Engineer: Which surface does this antibody Fv cover on its target, a Bacillus SpaA-like prealbumin fold domain-containing protein?

Target: MINDLKTGAVQLTKLGEKDDVLEGAEFKLVDANGKEIKTGLVTDQNGKIIVNDLKPGTYQFVETKAPFGHELDETPVTFAIPFNPEKLVSV

Starting design: VH: EVQLQQSGAELVKPGASVKLSCTASGFTLTDYAIHWVKQRPEQGLEWIGRIDPKNGDTRYDPKFQGKATITADTSSNSAYLQVSSLTSEDTAVYYCARPPDHDDDDDYWGQGTSVTVSS VL: DIQMTQTTSSLSASLGDRVTISCRASQDIKSGLNWYQQKPDGTVKLLIYYAKNLQSGVPSRFSGSGSGTDYSLTISNLEQEDVATYFCQQDFSLPHTFGGGTKLEIK

Modelled complex:
Amino acid sequence: MINDLKTGAVQLTKLGEKDDVLEGAEFKLVDANGKEIKTGLVTDQNGKIIVNDLKPGTYQFVETKAPFGHELDETPVTFAIPFNPEKLVSV
Amino acid sequence: EVQLQQSGAELVKPGASVKLSCTASGFTLTDYAIHWVKQRPEQGLEWIGRIDPKNGDTRYDPKFQGKATITADTSSNSAYLQVSSLTSEDTAVYYCARPPDHDDDDDYWGQGTSVTVSS
Amino acid sequence: DIQMTQTTSSLSASLGDRVTISCRASQDIKSGLNWYQQKPDGTVKLLIYYAKNLQSGVPSRFSGSGSGTDYSLTISNLEQEDVATYFCQQDFSLPHTFGGGTKLEIK
Repeated sequence: MINDLKTGAVQLTKLGEKDDVLEGAEFKLVDANGKEIKTGLVTDQNGKIIVNDLKPGTYQFVETKAPFGHELDETPVTFAIPFNPEKLVSV
Repeated sequence: EVQLQQSGAELVKPGASVKLSCTASGFTLTDYAIHWVKQRPEQGLEWIGRIDPKNGDTRYDPKFQGKATITADTSSNSAYLQVSSLTSEDTAVYYCARPPDHDDDDDYWGQGTSVTVSS
Repeated sequence: DIQMTQTTSSLSASLGDRVTISCRASQDIKSGLNWYQQKPDGTVKLLIYYAKNLQSGVPSRFSGSGSGTDYSLTISNLEQEDVATYFCQQDFSLPHTFGGGTKLEIK
């Protein structure tokens, strides 16, 4: 039996020390327990990644490759998709 | 039948190390995150850390960084918790667990391993 | 670290009662909250995940509620098998952390 679940989306923005956007950073997306959901996510020319179709739950972005000229920062960026999501989550 | 079977009770001396095992039946252990939880006598549960599926990355509570080491081994279908430089604070029951994830709603806990650190 | 507080360390209730166990997080955990049951023999199992989702095989008399920093577990029609210690746990942020537990007894 399959019920349609409402899903949400998230936008990540990668910024440098001068608040400039950073293209070319690679990330993975994992759930609260470390299960990989998506890999190979790369920030675009506006320093952004958008991921759609996420079920309600807790997630983390983890940088897997630093943008050119920068050091890798593997600190997880945590966000949640709420029940009945209506807005893009921004991190 | 799916289960996590933990190694037997340990009586150890201060300053030593102990390595506890957690063996999976009915699933491939390294396909799932395995968490370790500590419970001191008459006290609550304390998350130690986890080992992530496939790649084997580990995450620890800072309180256990350098004290605890989590590993996993595909050939034995087991995860391990090593606790080093034992003191009386390490006397506890240690649990392994496979919590639900994005792809699998099942929850499994081992039966716990009692470690007693005694002079 | 996110601290999880269960201010009631023990409570006593009668068979058939409805009991509510509270849990407070030190910061918003966005419903990343689980409830675990530990029986007197040490057996641990998950009851509720992501604040209000009932784990498979758990009786429907268990329910979870709350958001933000304040969460609750409710047990309706209390049964003898519900004698246990109940722990909340957040998995929103590393390190995952447990509340101190609430021991439930039948009087």

Analyst: It covers the loop from Ala32 to Ile37 and a neighboring patch of strands and loops that includes Lys55 to Thr58 and Phe83. Structures and binding effects alike are evaluated in silico, not measured. Binder residues carry H: or L: for the heavy or light chain, and target residues have no prefix. Numbering is sequential along each chain.

Engineer: What's your verdict on H:H102R with L:F92I: a help, a hindrance, or neither?

Analyst: A large predicted hindrance. In CDR-H3, H:His102 lies against Asp31, Ile37 and Lys55, while L:Phe92 in CDR-L3 rests on Thr58 and Thr78. The variant cannot be placed reliably on the target, and neither substitution can be blamed alone. The starting design remains the parent, the best design so far, on which each step builds.

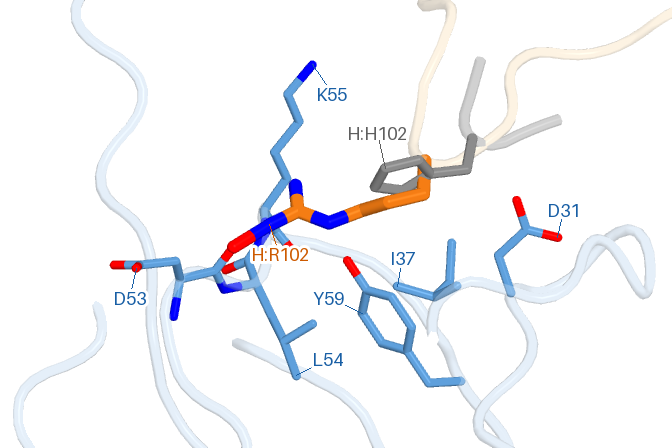
H:H102R near Asp31, Ile37, Lys55 and Tyr59, with the old side chain gray, the new one orange and target residues blue. Throughout, dashed lines are the polar contacts of just the one model drawn; only those that persist from model to model count as bonds in the text.

Engineer: Say whether L:H96L raises binding.

Analyst: It doesn't; it lowers predicted binding. L:His96 in CDR-L3 hydrogen-bonds to the backbone of Ala32. Leucine's side chain cannot do that and only grazes Ala32 and Asn33, which probably explains the loss.

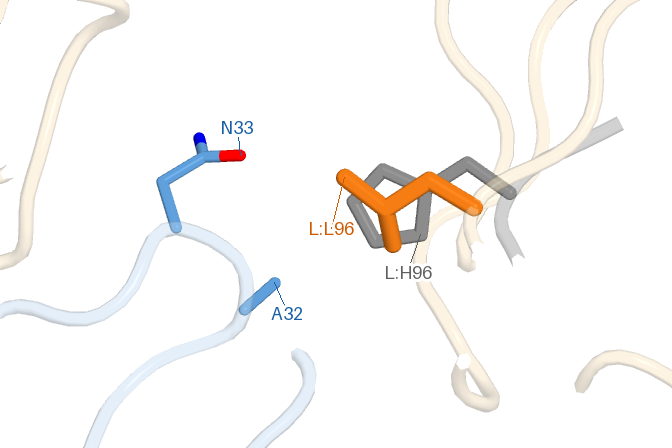
L:H96L beside Ala32 and Asn33.

Engineer: Explain whether H:R50N gains or loses affinity compared with the parent.

Analyst: It gains predicted affinity and becomes the parent. In CDR-H2, arginine hydrogen-bonds to the Ala32 backbone and leans on Asn33, whereas asparagine bonds to the Asn33 backbone. Elsewhere, H:Asp101 gains a salt bridge to Lys35, while H:Pro99 eases off Asn33 and H:Asp103 loses its packing against Lys35. The shorter, neutral side chain may let the target loop settle more favorably.

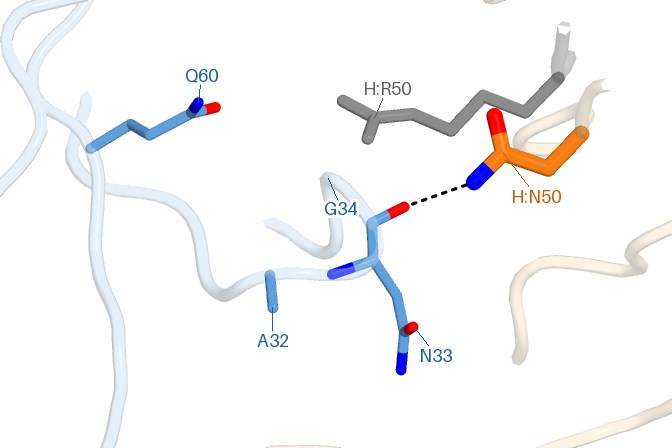
H:R50N with Ala32, Asn33, Gly34 and Gln60.

Engineer: What's the binding verdict on H:N55I?

Analyst: Indifferent: no real predicted change, so the parent stays. H:Asn55 in CDR-H2 only brushes Glu36, and isoleucine only brushes Lys28 and Glu36, apparently burying too little surface to matter.

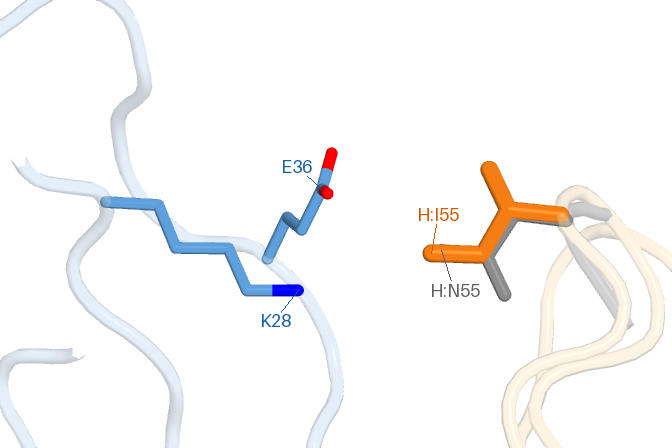
H:N55I near Lys28 and Glu36.

Engineer: Tag H:D103P as better, worse or a tie.

Analyst: Worse, by a wide computed margin. H:Asp103 in CDR-H3 forms a salt bridge with Lys35, and the variant has no dependable bound arrangement. Proline removes the charge and restricts the backbone, and either could be responsible.

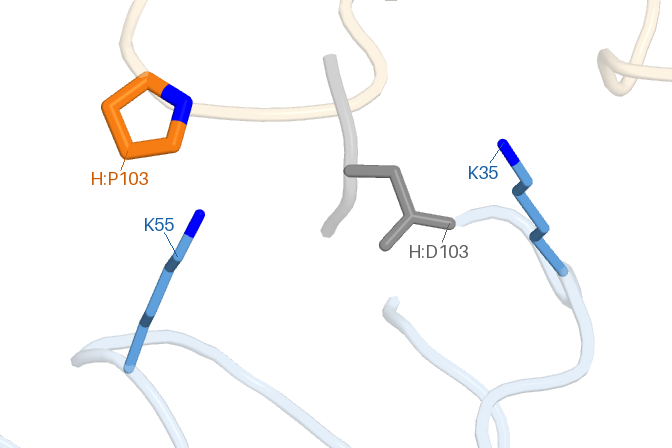
H:D103P laid onto the parent's pose, with Lys35 and Lys55.

Engineer: Any binding benefit from L:G32I with L:N53I?

Analyst: None. The pair is a severe predicted liability. L:Gly32 in CDR-L1 skims Thr58, and L:Asn53 in CDR-L2 rests against Phe83. Where the variant sits is uncertain. A branched side chain may not fit in glycine's place, but this step doesn't separate the two substitutions.

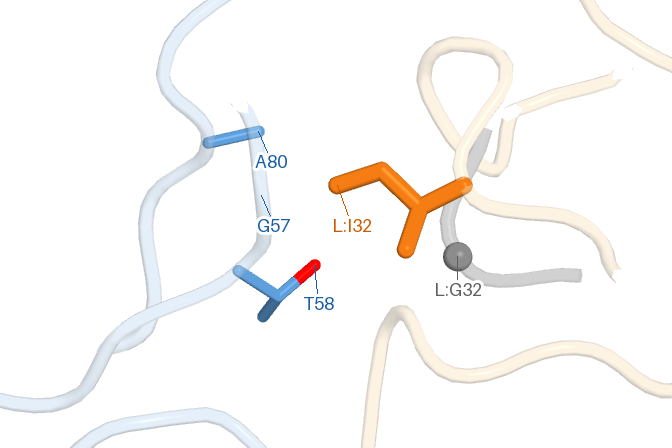
L:G32I with Gly57, Thr58 and Ala80.

Engineer: Is H:P99D a help, a hindrance, or neither?

Analyst: A major hindrance to modelled binding. H:Pro99 makes only glancing contact with Asn33, and the variant yields no trustworthy pose, so contacts don't explain it. Proline may help hold CDR-H3 in shape, or another acid may be unwelcome in this aspartate-rich loop.

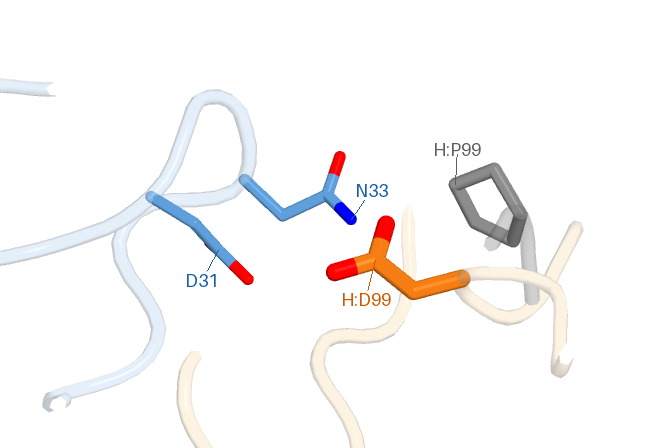
H:P99D laid onto the parent's pose, with Asp31 and Asn33.

Engineer: Say whether H:H102D raises binding.

Analyst: It doesn't; predicted binding falls sharply. In this parent, H:His102 nestles among Asp31, Ile37, Lys55 and Tyr59, hydrogen-bonding to Tyr59 and, through its backbone, to Asp31. The new contacts can't be assigned with confidence. Aspartate plausibly fills less of the site and brings a negative charge close to Asp31.

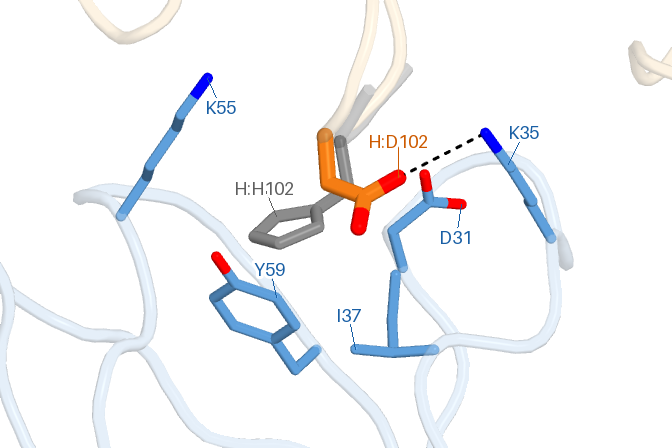
H:H102D among Asp31, Lys35, Ile37, Lys55 and Tyr59.

Engineer: Does L:N53S gain or lose affinity against the parent?

Analyst: Neither; predicted affinity is conserved, and the parent is kept. Asparagine rests on Phe83 while the smaller serine hardly reaches it, suggesting that this particular contact contributes little.

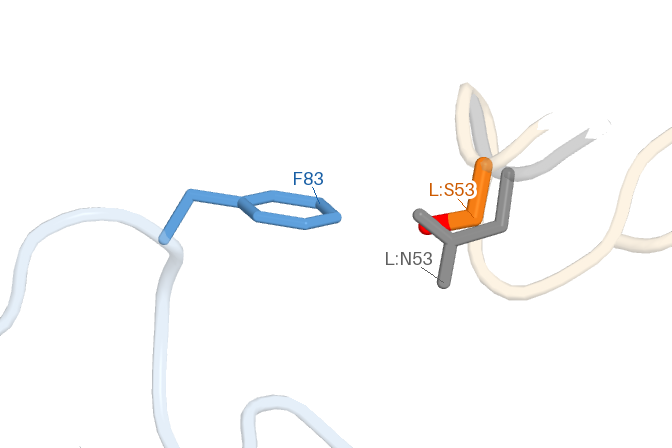
L:N53S beside Phe83.

Engineer: What's the binding verdict on L:S31Y?

Analyst: Favorable: stronger predicted binding, so it is carried forward. L:Ser31 in CDR-L1 has no consistent contact with the target, but tyrosine reaches Phe83 and lies against it. An aromatic ring is well suited to covering another, and the added nonpolar contact probably accounts for the gain.

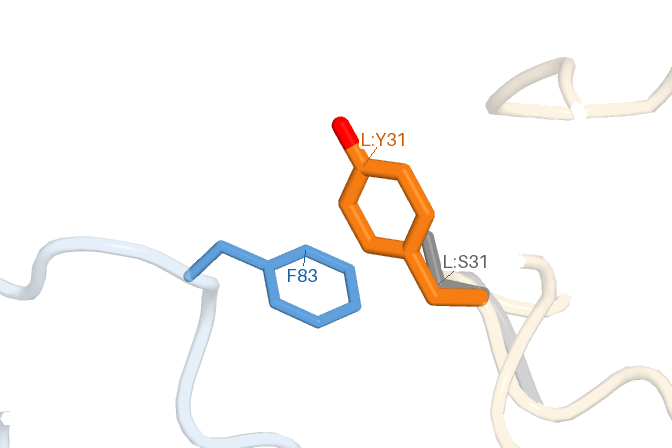
L:S31Y beside Phe83.

Engineer: Tag H:Y32L as better, worse or a tie.

Analyst: Worse, and predicted to be far worse. H:Tyr32 in CDR-H1 just grazes Lys35. Leucine makes no lasting contact, although H:Pro99 regains its packing on Asn33. These small changes don't account for such a loss. The ring may instead support the binder's own loops.

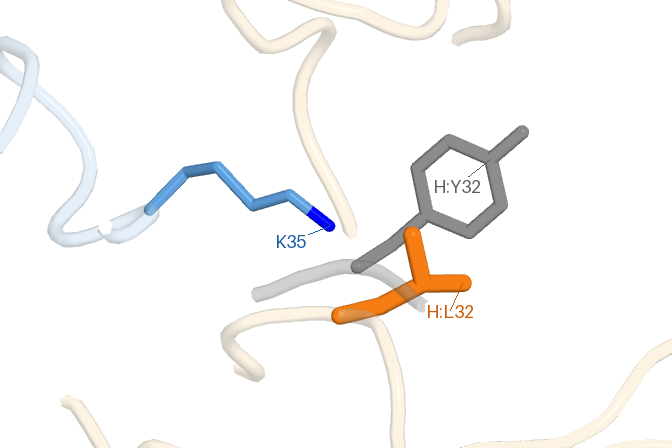
H:Y32L near Lys35.

Engineer: Any binding benefit from H:A33V with L:K52R?

Analyst: Yes, a predicted benefit, and both join the parent. H:Ala33 in CDR-H1 scarcely meets Asn33, whereas valine, with two more methyl groups, presses on Asn33 and Lys35. In CDR-L2, arginine lies against Phe83 as lysine does. The contacts hint at a snugger fit around valine, but neither substitution is tried alone, so the credit belongs to the pair.

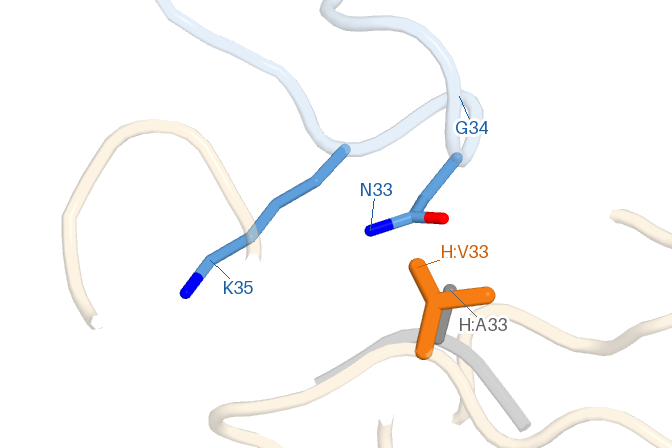
H:A33V with Asn33, Gly34 and Lys35.

Engineer: Your verdict on L:Y50Q: a help, a hindrance, or neither?

Analyst: A predicted hindrance. L:Tyr50 in CDR-L2 spans Pro56, Gly57 and Phe83 and hydrogen-bonds to the backbones of Gly57 and Ile81. Glutamine keeps only the packing on Gly57. Elsewhere, H:Asp105 gains a salt bridge to Lys55, and Glu36 loses both its hydrogen bond with H:Asn55 and its like-charge encounter with H:Asp57. Those shifts apparently can't make up for the ring and its hydroxyl.

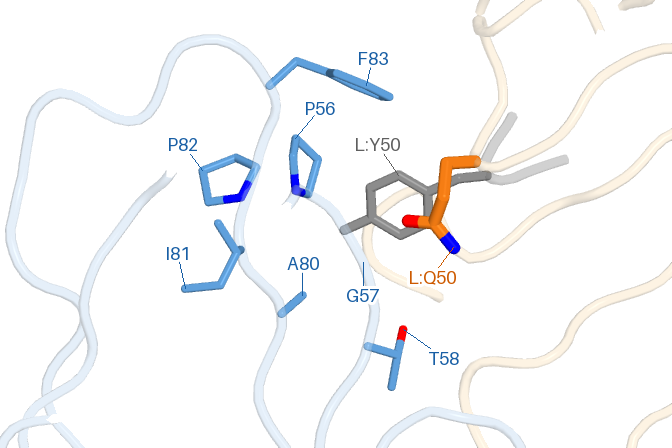
L:Y50Q with Pro56, Gly57, Ile81 and Phe83.

Engineer: Say whether H:D52S raises binding.

Analyst: It doesn't; it is expected to lower it. H:Asp52 in CDR-H2 lightly touches Gly34 and Lys35, and serine brushes only Gly34. H:His102 also loses a hydrogen bond to Asp31. The cost may be indirect, or may reflect removing a negative charge near Lys35.

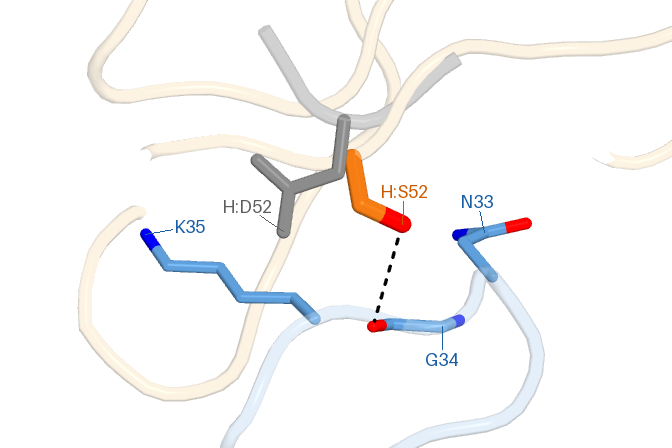
H:D52S with Asn33, Gly34 and Lys35.

Engineer: Explain whether H:R59W gains or loses affinity relative to the parent.

Analyst: It loses predicted affinity. H:Arg59 in CDR-H2 hydrogen-bonds to Gln60. Tryptophan gives up that bond and merely skims Pro76, so its bulk seems to find little to cover in exchange.

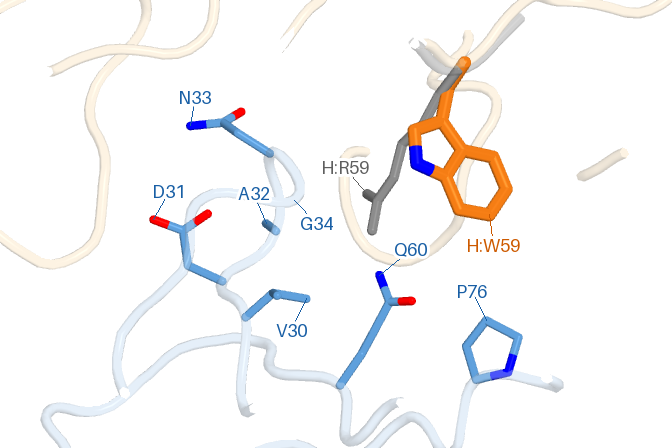
H:R59W with Gln60, Pro76 and the stretch from Val30 to Gly34.

Engineer: What's the binding verdict on H:H102M?

Analyst: Unfavorable: weaker predicted binding. H:His102 now sits against Asp31, Lys35 and Ile37, with backbone hydrogen bonds to Asp31 and Lys55 and a side-chain bond to Asp31. Methionine fits against Asp31, Ile37 and Tyr59 and keeps the Lys55 bond, but loses both bonds to Asp31. A like-charge contact between H:Asp101 and Asp31 also disappears, without rescuing the variant. The site seems to want hydrogen bonding as well as bulk.

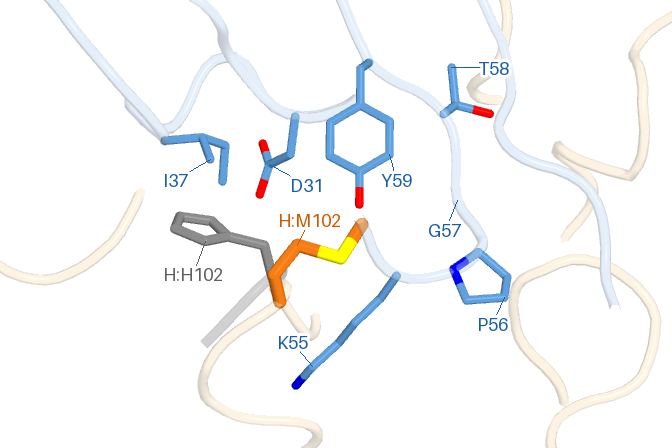
H:H102M among Asp31, Ile37, Lys55 and Tyr59.

Engineer: Which design comes out best overall?

Analyst: The one carrying H:A33V, H:R50N, L:S31Y and L:K52R. It is predicted to bind far better than the start, with moderate confidence in the modelled interface.

Final design: VH: EVQLQQSGAELVKPGASVKLSCTASGFTLTDYVIHWVKQRPEQGLEWIGNIDPKNGDTRYDPKFQGKATITADTSSNSAYLQVSSLTSEDTAVYYCARPPDHDDDDDYWGQGTSVTVSS VL: DIQMTQTTSSLSASLGDRVTISCRASQDIKYGLNWYQQKPDGTVKLLIYYARNLQSGVPSRFSGSGSGTDYSLTISNLEQEDVATYFCQQDFSLPHTFGGGTKLEIK

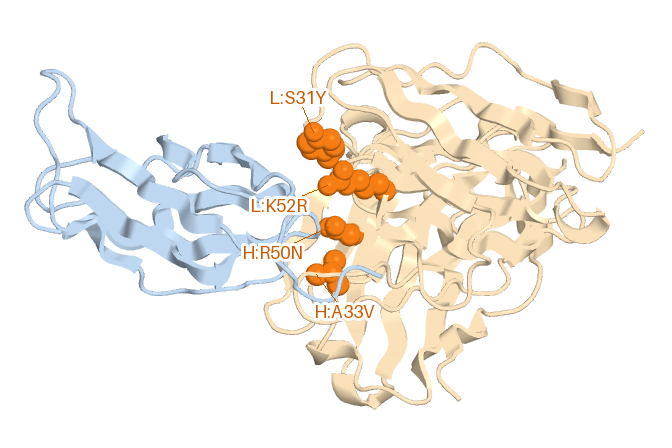
The whole final complex, with the target pale blue, the binder pale orange and the side chains that differ from the start as orange spheres.

Engineer: So what does this target want from a binder?

Analyst: The predictions favor close-fitting polar partners for the stretch from Asp31 to Lys35: H:His102 at Asp31, L:His96 at the Ala32 backbone, H:His35 and H:Asn50 at Asn33, and the acids H:Asp101 and H:Asp103 at Lys35. Nearby, H:Arg59 supplies a hydrogen bond to Gln60. Around Phe83 they favor aromatic rings, with L:Tyr31 adding cover and L:Tyr50 also bonding to the target's backbone. H:Val33 and L:Arg52 are favored as a pair.

They argue against trading the hydrogen bonds of L:His96, H:Arg59 or H:His102 for nonpolar bulk, against aspartate in place of H:His102 or proline in place of H:Asp103, and against the pairs H:H102R with L:F92I and L:G32I with L:N53I. Light contact is no guarantee that a position is free to change: H:Asn55 tolerates isoleucine, but the predictions favor keeping H:Tyr32, H:Asp52 and H:Pro99.